# A minibinder interface on a LytTr DNA-binding domain protein

The target was a LytTr DNA-binding domain protein from Paenibacillaceae; the sequence used may cover only one domain. Its site combined an exposed strand edge, a patch of aromatic and aliphatic side chains, and the face of a helix. All structures and effects described here were predicted, and none was measured.

Target sequence: MKENYEIFGVKVVGEKEYGEHEFFSIEDIYFIDIWSPKKNYHVPRIHTKDGTYTVPLTLEAFKKGFSCFSHFVQLDNGNLVNIKQIERVVETAYATTVHFKNCKESANVSRNKKHIITHILDRDRRPK

Starting minibinder, 64 residues: MDLFKLYSKEQIEKVQKAAEELRKKPDLTFEEYDKEVQKLIKELKKHGIEEEHIILALIIRKKQ

Predicted complex (target, then binder):
Amino acid sequence: MKENYEIFGVKVVGEKEYGEHEFFSIEDIYFIDIWSPKKNYHVPRIHTKDGTYTVPLTLEAFKKGFSCFSHFVQLDNGNLVNIKQIERVVETAYATTVHFKNCKESANVSRNKKHIITHILDRDRRPK
Amino acid sequence: MDLFKLYSKEQIEKVQKAAEELRKKPDLTFEEYDKEVQKLIKELKKHGIEEEHIILALIIRKKQ
Repeated sequence: MKENYEIFGVKVVGEKEYGEHEFFSIEDIYFIDIWSPKKNYHVPRIHTKDGTYTVPLTLEAFKKGFSCFSHFVQLDNGNLVNIKQIERVVETAYATTVHFKNCKESANVSRNKKHIITHILDRDRRPK
Repeated sequence: MDLFKLYSKEQIEKVQKAAEELRKKPDLTFEEYDKEVQKLIKELKKHGIEEEHIILALIIRKKQ
């Protein structure tokens, strides 16, 4: 990351519960997916080291603002992943997911995007 | 991104002022915050600022 940036967002403290507005660091983001706190309402769910945040924007609008950060990459239709934070890749017969240190949530990887994370797959096969 | 290379001083001042005012409203509900953000995007687009740059300025800042 060339410069240190923060996002002004809202902490997610429950399924339909919002916390306070606060800044959080972009470098602490693991990945972003889609959250639907109510019917027909879809906002980014931003998974970070310090918890989960949201902003009142569509994921597509949010991605446009993030286009200047090259290490945030779409690995599936509904996500944007900080590839610098990927700790390991899990591949099964039915799915590929990327996982993050100290994070229970994982991000899906579509088949046509697996080439982006190939270097991590190779590392995990050769644990020396 | 250096928005000063893309926009006039007046455009940059408008978006920076809007961002500062938004961040001073600590008691907004998420719904009120959403409404304010959408209002600001709509208004700032009228001044010739692209939506992606408005979003950058409203919610993202360089760490102090």

In the starting model, binder helix 3 lay against target Tyr41 and Pro56, and helix 4 met target Leu57, Ala61 and Lys64. Binder Ile59, Arg61 and Lys63 made backbone hydrogen bonds with target Phe8, Glu6 and Asn4. Each variant was made from the working design, meaning the best design up to that point.

## Helix 3, its preceding loop and the C-terminal strand

Together, p.Phe30Arg, p.Glu51His and p.Ile60Phe weakened predicted binding and were dropped. In helix 3, binder Phe30 had nestled among target Val10, Tyr18, Tyr41, Val43, Thr54, Val55 and Pro56. Arginine hydrogen-bonded to Tyr41 but otherwise reached only Val43. Binder His51 grazed the target, much as the glutamate had, and Phe60 stayed on a hydrophobic surface. A charge in the largely nonpolar pocket was a plausible cause, although the replacements were not separated.

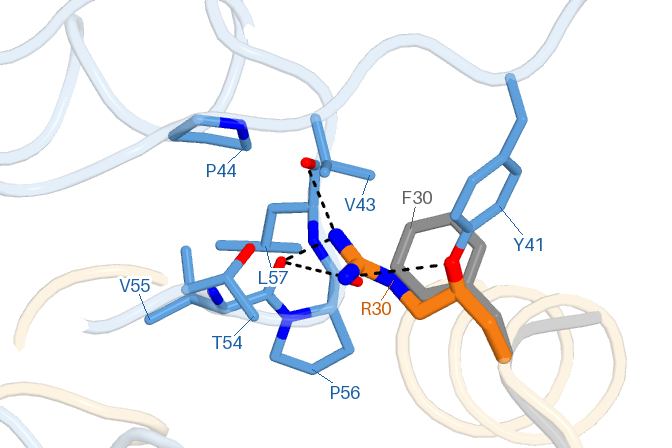
Binder p.Phe30Arg near target Tyr41, Val43 and Pro56, with the old binder laid onto the new pose, the old side chain gray, the new one orange and target residues blue. Dashes in these pictures mark polar contacts in a single prediction; a bond that most other predictions lack is treated as absent in the text.

With p.Pro26Thr, the complex was expected to form more readily, and the replacement entered the working design. Binder Pro26, in the loop before helix 3, had only brushed target His21. Threonine rested against both His21 and target Phe8, perhaps because removing the proline ring let the loop settle closer.

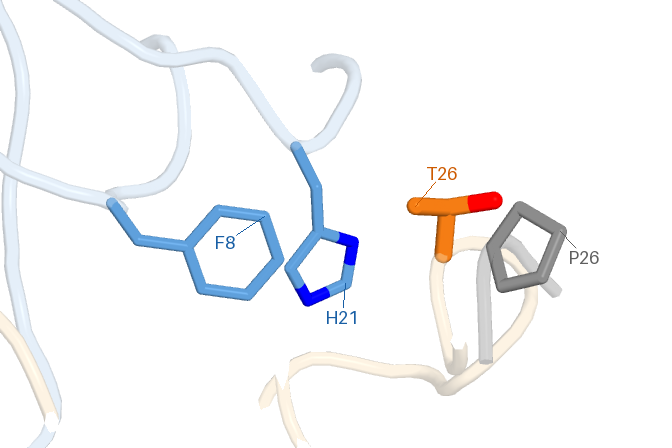
Binder p.Pro26Thr beside target Phe8 and His21.

As a variant of the working design, p.Val37Pro was a far weaker binder in the prediction and was discarded. Binder Val37 had leaned on target Pro56, which the new proline scarcely reached, and binder Phe30 lost target Val55 and Pro56. Proline lacks the amide hydrogen that a helix uses, so it probably distorted helix 3.

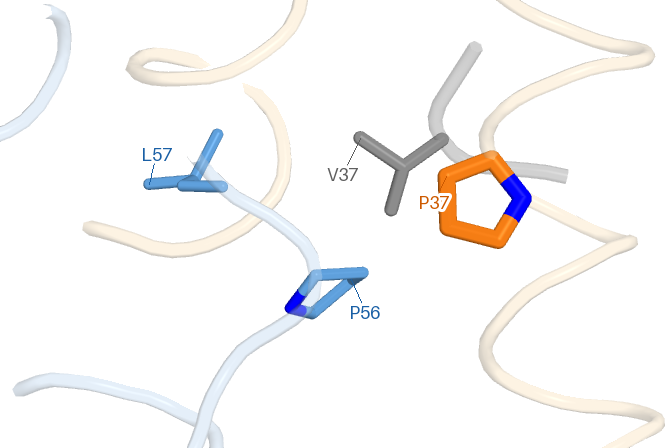
Binder p.Val37Pro beside target Pro56 and Leu57.

For p.Lys62Arg, the computed call was that binding was about flat, so lysine stayed. On the binder's strand, arginine kept the contact with target Tyr5 and added a salt bridge to target Glu3. Such a pair on a terminal loop may have been too exposed to water to contribute much.

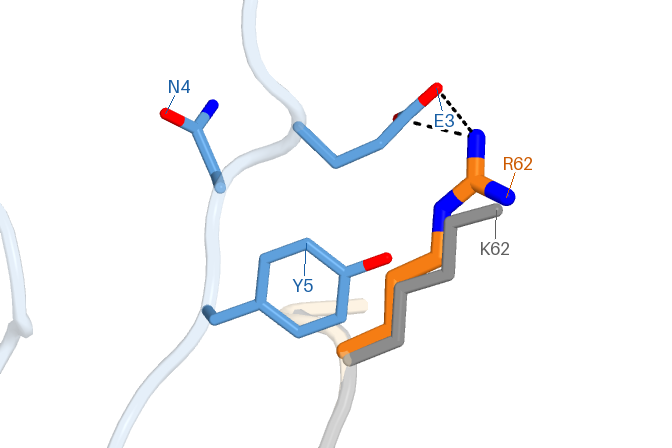
Binder p.Lys62Arg with target Glu3, Asn4 and Tyr5.

The variant carrying p.Tyr33Gln and p.Asp34Glu was predicted to leave the binder better able to bind, and both helix 3 replacements were kept. Binder Tyr33 had hydrogen-bonded to the backbone of target Phe8 and covered Phe8, Val10, His21 and Pro56. Glutamine retained Pro56 and hydrogen-bonded to His21 instead. Binder Glu34 preserved the aspartate's hydrogen bond to target Tyr41. Elsewhere, binder Glu31 reached Tyr41 and binder Glu51 formed a salt bridge with target Lys64, suggesting a wider adjustment that could not be assigned to either replacement.

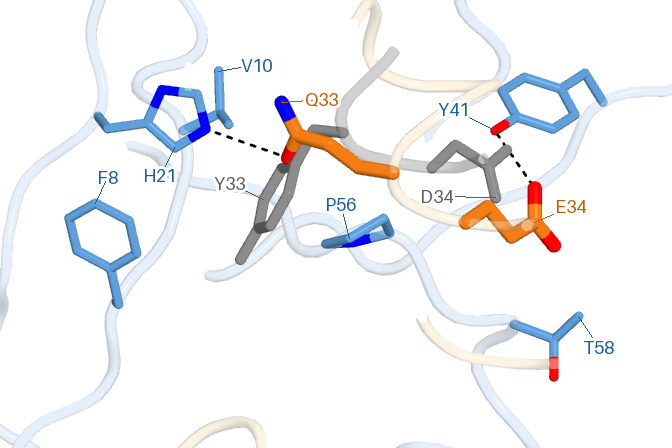
Binder p.Tyr33Gln and p.Asp34Glu with target Phe8, His21, Tyr41 and Pro56.

The replacement p.Lys63Leu weakened modelled binding and was not retained. Just past the binder's strand, leucine kept the backbone hydrogen bond to target Asn4 but lost target Tyr5, and binder Arg61 no longer packed against target Glu6. Lysine's positive charge probably suited this acidic neighbourhood better.

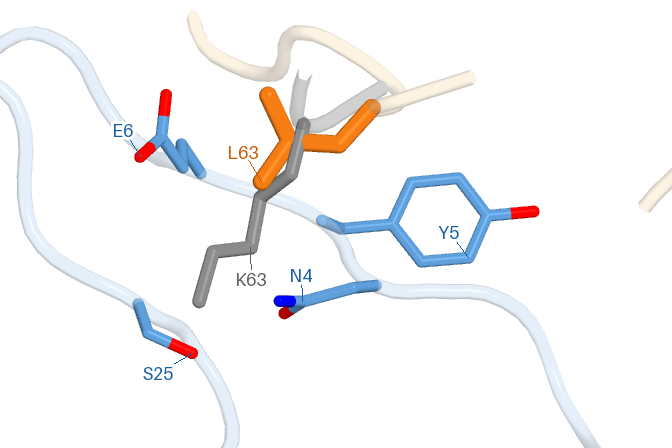
Binder p.Lys63Leu with target Asn4, Tyr5 and Glu6.

## The Pro56 loop and the surface around Phe66 on the target

When the binder underwent p.Glu34Trp and p.Ile55Glu, the complex was expected to form less readily, and neither was kept. Tryptophan spread over target Val43, Pro56, Leu57 and Thr58 but gave up the hydrogen bond to target Tyr41. In helix 4, binder Glu55 kept Leu57 while losing the isoleucine's contacts with target Ala61 and Gly65. Either the missing bond or a charge on nonpolar surface could have been responsible.

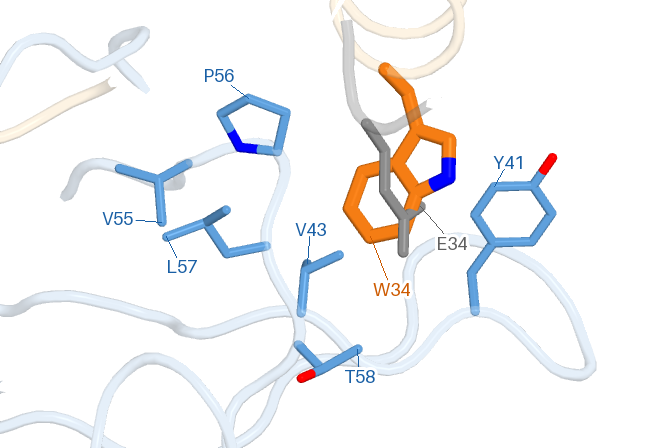
Binder p.Glu34Trp among target Tyr41, Val43, Pro56, Leu57 and Thr58.

The p.Ile60Met variant was modelled as about as effective a binder as the working design, which stayed unchanged. This strand position kept target Ile26 and exchanged target Tyr5 for Ile7, Phe66 and Phe69. Binder Ile59 meanwhile lost Phe66, so the hydrophobic packing may simply have been redistributed.

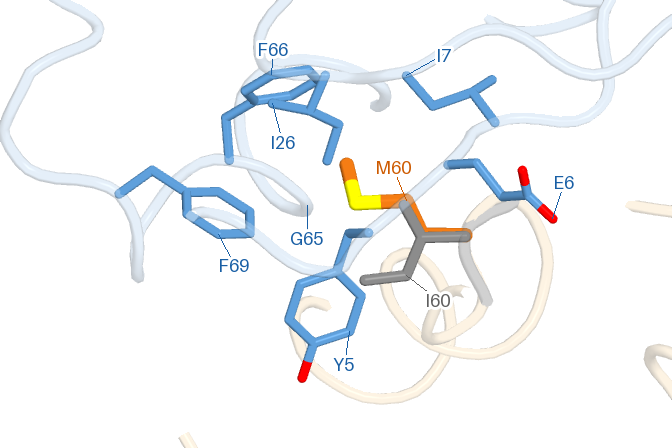
Binder p.Ile60Met among target Tyr5, Ile7, Ile26, Phe66 and Phe69.

For p.Phe30Leu with p.Lys62Pro, predicted binding was down, and the pair was set aside. Binder Leu30 gained a backbone hydrogen bond to target Tyr41 but missed target Val10 and Val55, while binder Glu34 lost its own bond to Tyr41. Binder Pro62 still touched target Tyr5, without the salt bridge that lysine by then made to target Glu3. This variant alone could not show which loss mattered.

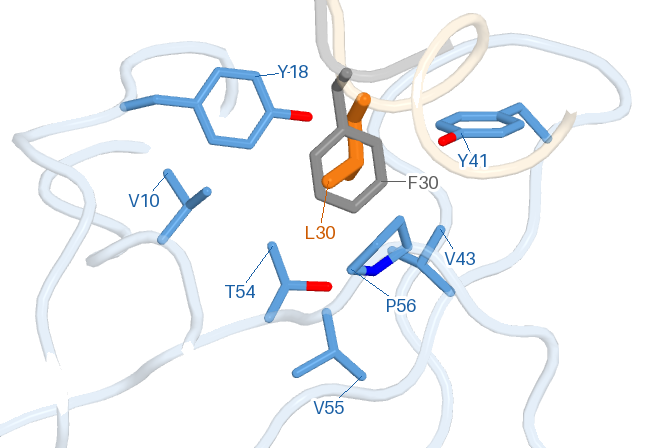
Binder p.Phe30Leu among target Val10, Tyr18, Tyr41 and Val55.

The combination of p.Arg23Asn and p.Glu31Val was predicted to leave the binder far less able to bind, and was rejected. Binder Arg23, in helix 2, had lain against target Phe8 and Phe23. Binder Glu31 had touched target Tyr41 and formed a salt bridge with target Lys38. The variant could not be placed reliably on the target, so its contacts were unknown, although asparagine would have had less reach and valine no charge to pair.

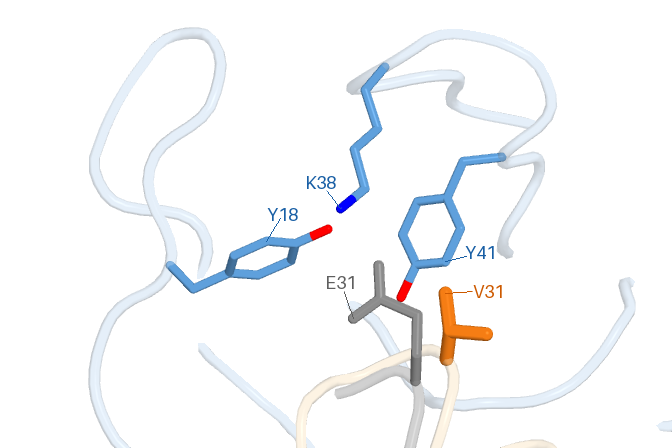
Binder p.Glu31Val with target Tyr18, Lys38 and Tyr41.

Together, p.Gln38Arg, p.Ile60Met and p.Lys62Pro strengthened predicted binding, and all were carried forward. Binder position 38, in helix 3, made no lasting target contact before or after. Binder Met60 kept target Ile26 and moved from Tyr5 to Ile7, Gly65 and Phe66, while binder Leu56 picked up Tyr5. Binder Pro62 gave up the salt bridge to target Glu3 but may have stiffened the strand. Methionine alone had made little difference, and the contacts did not reveal the source of the gain.

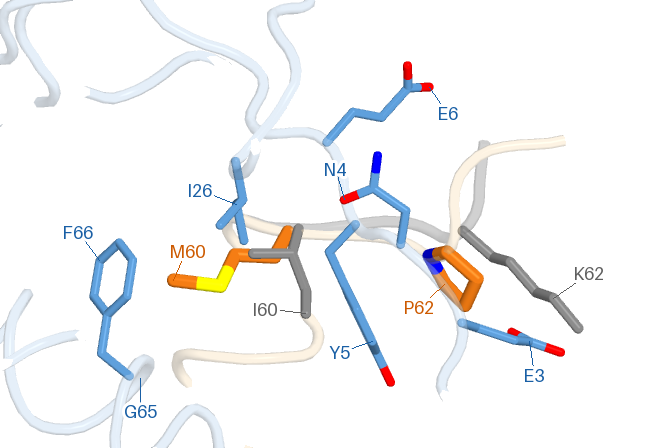
Binder p.Ile60Met and p.Lys62Pro with target Glu3, Tyr5, Ile26 and Phe66.

## The pocket beside target Tyr41

With p.Leu3Val and p.Phe30Leu, the complex was expected to form less readily, so the working design stood. Binder position 3, in helix 1, had no stable target contact with either side chain. Binder Leu30 again fell short of target Val10 and Val55, and binder Glu34 came away from target Tyr41, making the pocket the likelier source of the loss.

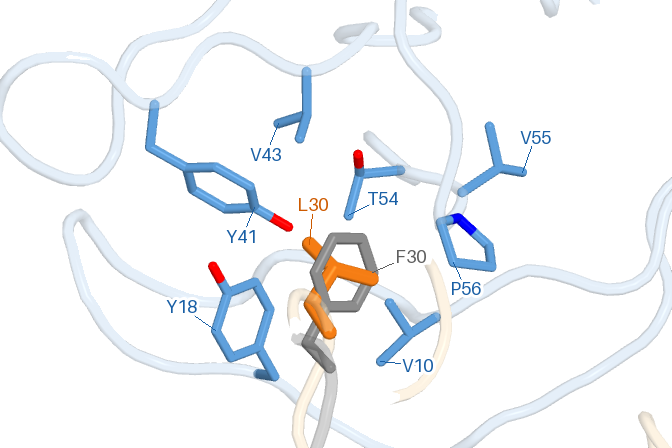
Binder p.Phe30Leu with target Val10, Tyr41, Val43 and Val55.

The variant combining p.Leu22Ile and p.Phe30Leu was computed to be a weaker binder and was dropped. Neither residue at binder position 22, in helix 2, engaged the target steadily. Binder Leu30 lost target Val43 as well as Val10 and Val55, consistent with an underfilled pocket, and the bond from binder Glu34 to target Tyr41 disappeared.

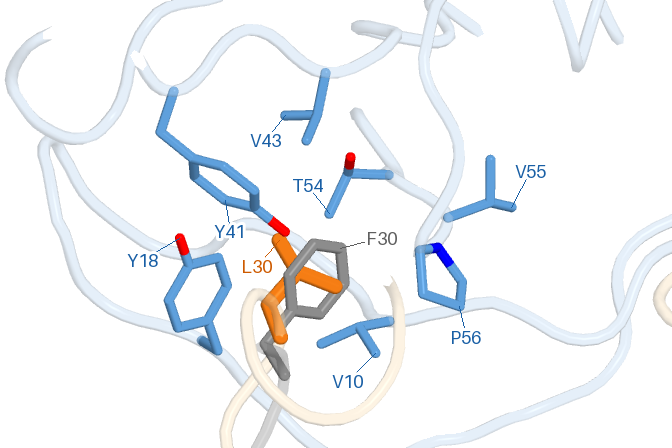
Binder p.Phe30Leu with target Val10, Val43, Thr54 and Val55.

For p.Glu34Tyr with p.Glu52Phe, the computed call was that binding was sharply down, and neither was adopted. Binder Tyr34 touched target Tyr41, Val43, Pro56, Leu57 and Thr58 but lacked the glutamate's hydrogen bond, and binder Phe30 lost target Val10 and Tyr41. In helix 4, binder Phe52 added target Gly65 while removing a negative charge beside target Lys64. Crowding near the pocket and poorer charge pairing were both possible explanations.

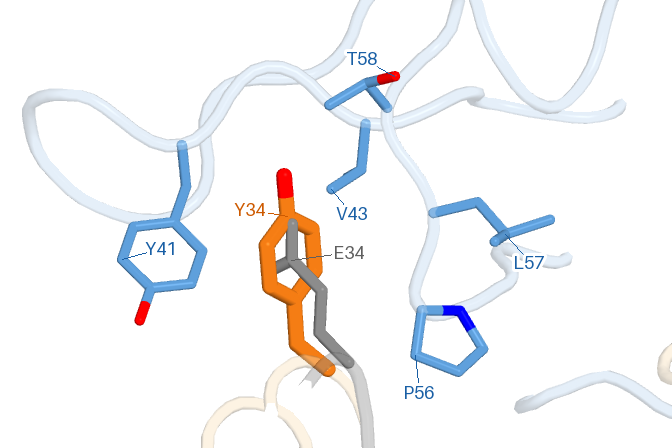
Binder p.Glu34Tyr among target Tyr41, Val43, Pro56, Leu57 and Thr58.

On its own, p.Phe30Leu was predicted to leave the binder less able to bind, so phenylalanine remained. Contacts with target Val10 and Val55 vanished, as did the hydrogen bond from binder Glu34 to target Tyr41. New backbone bonds from binder Leu30 and Glu31 to Tyr41 apparently did not compensate. This variant isolated the cost of leucine and suggested that the larger, flat ring was needed to span the pocket.

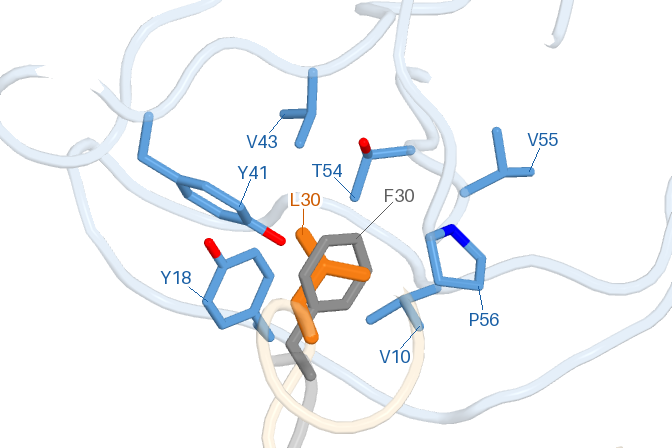
Binder p.Phe30Leu with target Val10, Tyr41, Val55 and Pro56.

The replacement p.Val37Ile weakened modelled binding and was not kept. Both side chains touched target Leu57, but binder Glu31 lost its packing against target Lys38, as did binder Glu34 against target Tyr41. The extra bulk may have nudged helix 3 out of position.

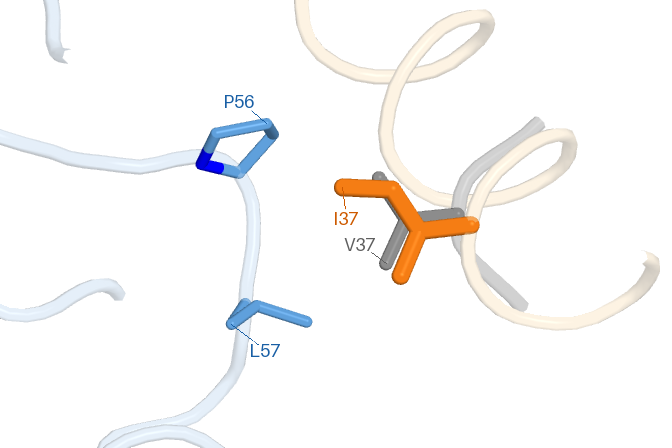
Binder p.Val37Ile beside target Pro56 and Leu57.

## The binder's periphery and strand

With p.Gln11Lys, the complex was expected to form about as readily as before, and glutamine stayed. Neither side chain at this binder helix 2 position made a persistent target contact, which probably explained the indifference to added charge.

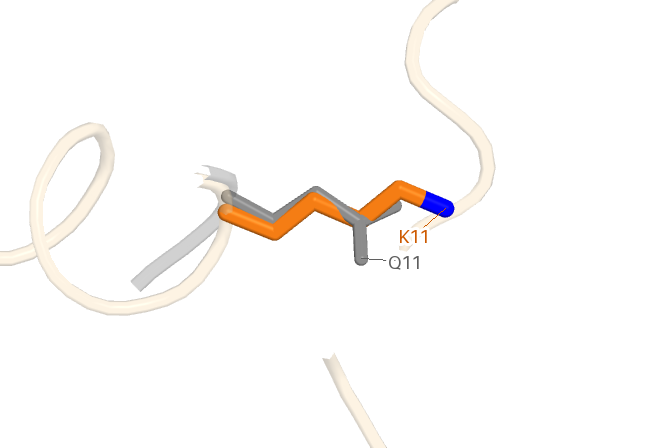
Binder p.Gln11Lys, with no target residue near enough to be drawn.

The variant with p.Arg38His and p.Met60Gln was a roughly equally effective binder in the prediction and did not replace the working design. Binder position 38 still had no steady partner. Binder Gln60 left target Ile7, Ile26, Gly65 and Phe66 for Tyr5, while binder Leu56 moved from Tyr5 to Phe66. That exchange may have offset the loss of methionine.

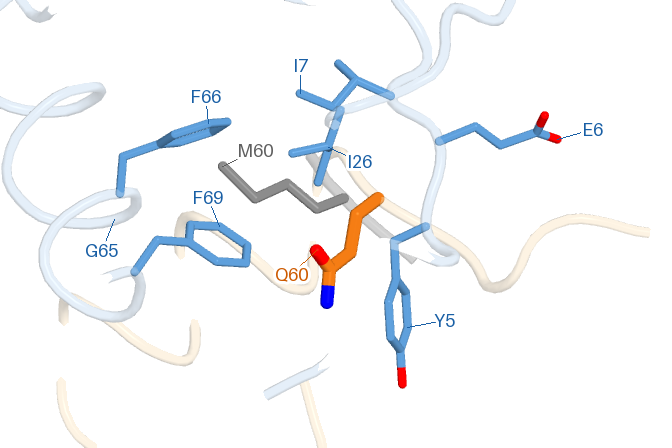
Binder p.Met60Gln among target Tyr5, Ile7, Ile26 and Phe66.

## The whole interface

The best design overall carried p.Pro26Thr, p.Tyr33Gln, p.Asp34Glu, p.Gln38Arg, p.Ile60Met and p.Lys62Pro. It was predicted to bind far better than the starting design, with a confidently modelled interface.

Final sequence: MDLFKLYSKEQIEKVQKAAEELRKKTDLTFEEQEKEVRKLIKELKKHGIEEEHIILALIMRPKQ

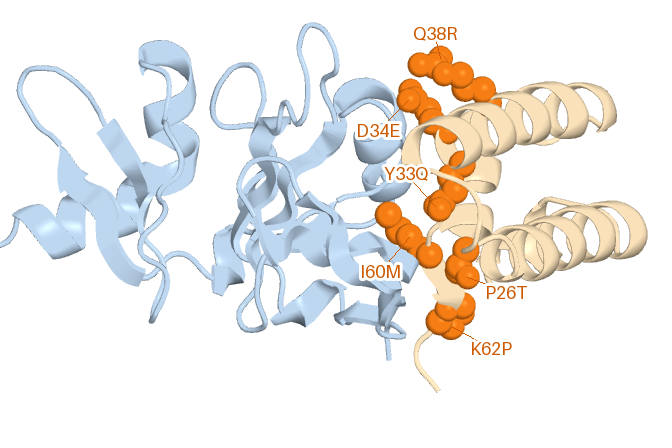
The final complex, with the target pale blue, the binder pale orange and side chains that differ from the start as orange spheres.

The predictions favored phenylalanine at binder position 30, spanning the target pocket from Val10 to Pro56. Around it, they favored threonine at 26 against target Phe8 and His21, and a compact valine at 37. Binder Gln33 and Glu34, hydrogen-bonded to target His21 and Tyr41, were supported only as a pair. So were binder Arg23 on target Phe8 and Phe23, and binder Glu31 beside target Lys38.

Along the target's strand edge, the favored design kept the backbone hydrogen bonds from binder Ile59, Arg61 and Lys63, with positive side chains near target Glu6. Binder positions 60 and 62 were more tolerant. Helix 4 offered nonpolar Ile55 and Leu56 to the target and placed glutamates beside target Lys64.

The predictions disfavored leucine at binder positions 30 and 63, and proline or isoleucine at 37. Arginine at 30, large aromatics at 34, phenylalanine at 52 and glutamate at 55 also appeared worth avoiding, although each was tried only in combination.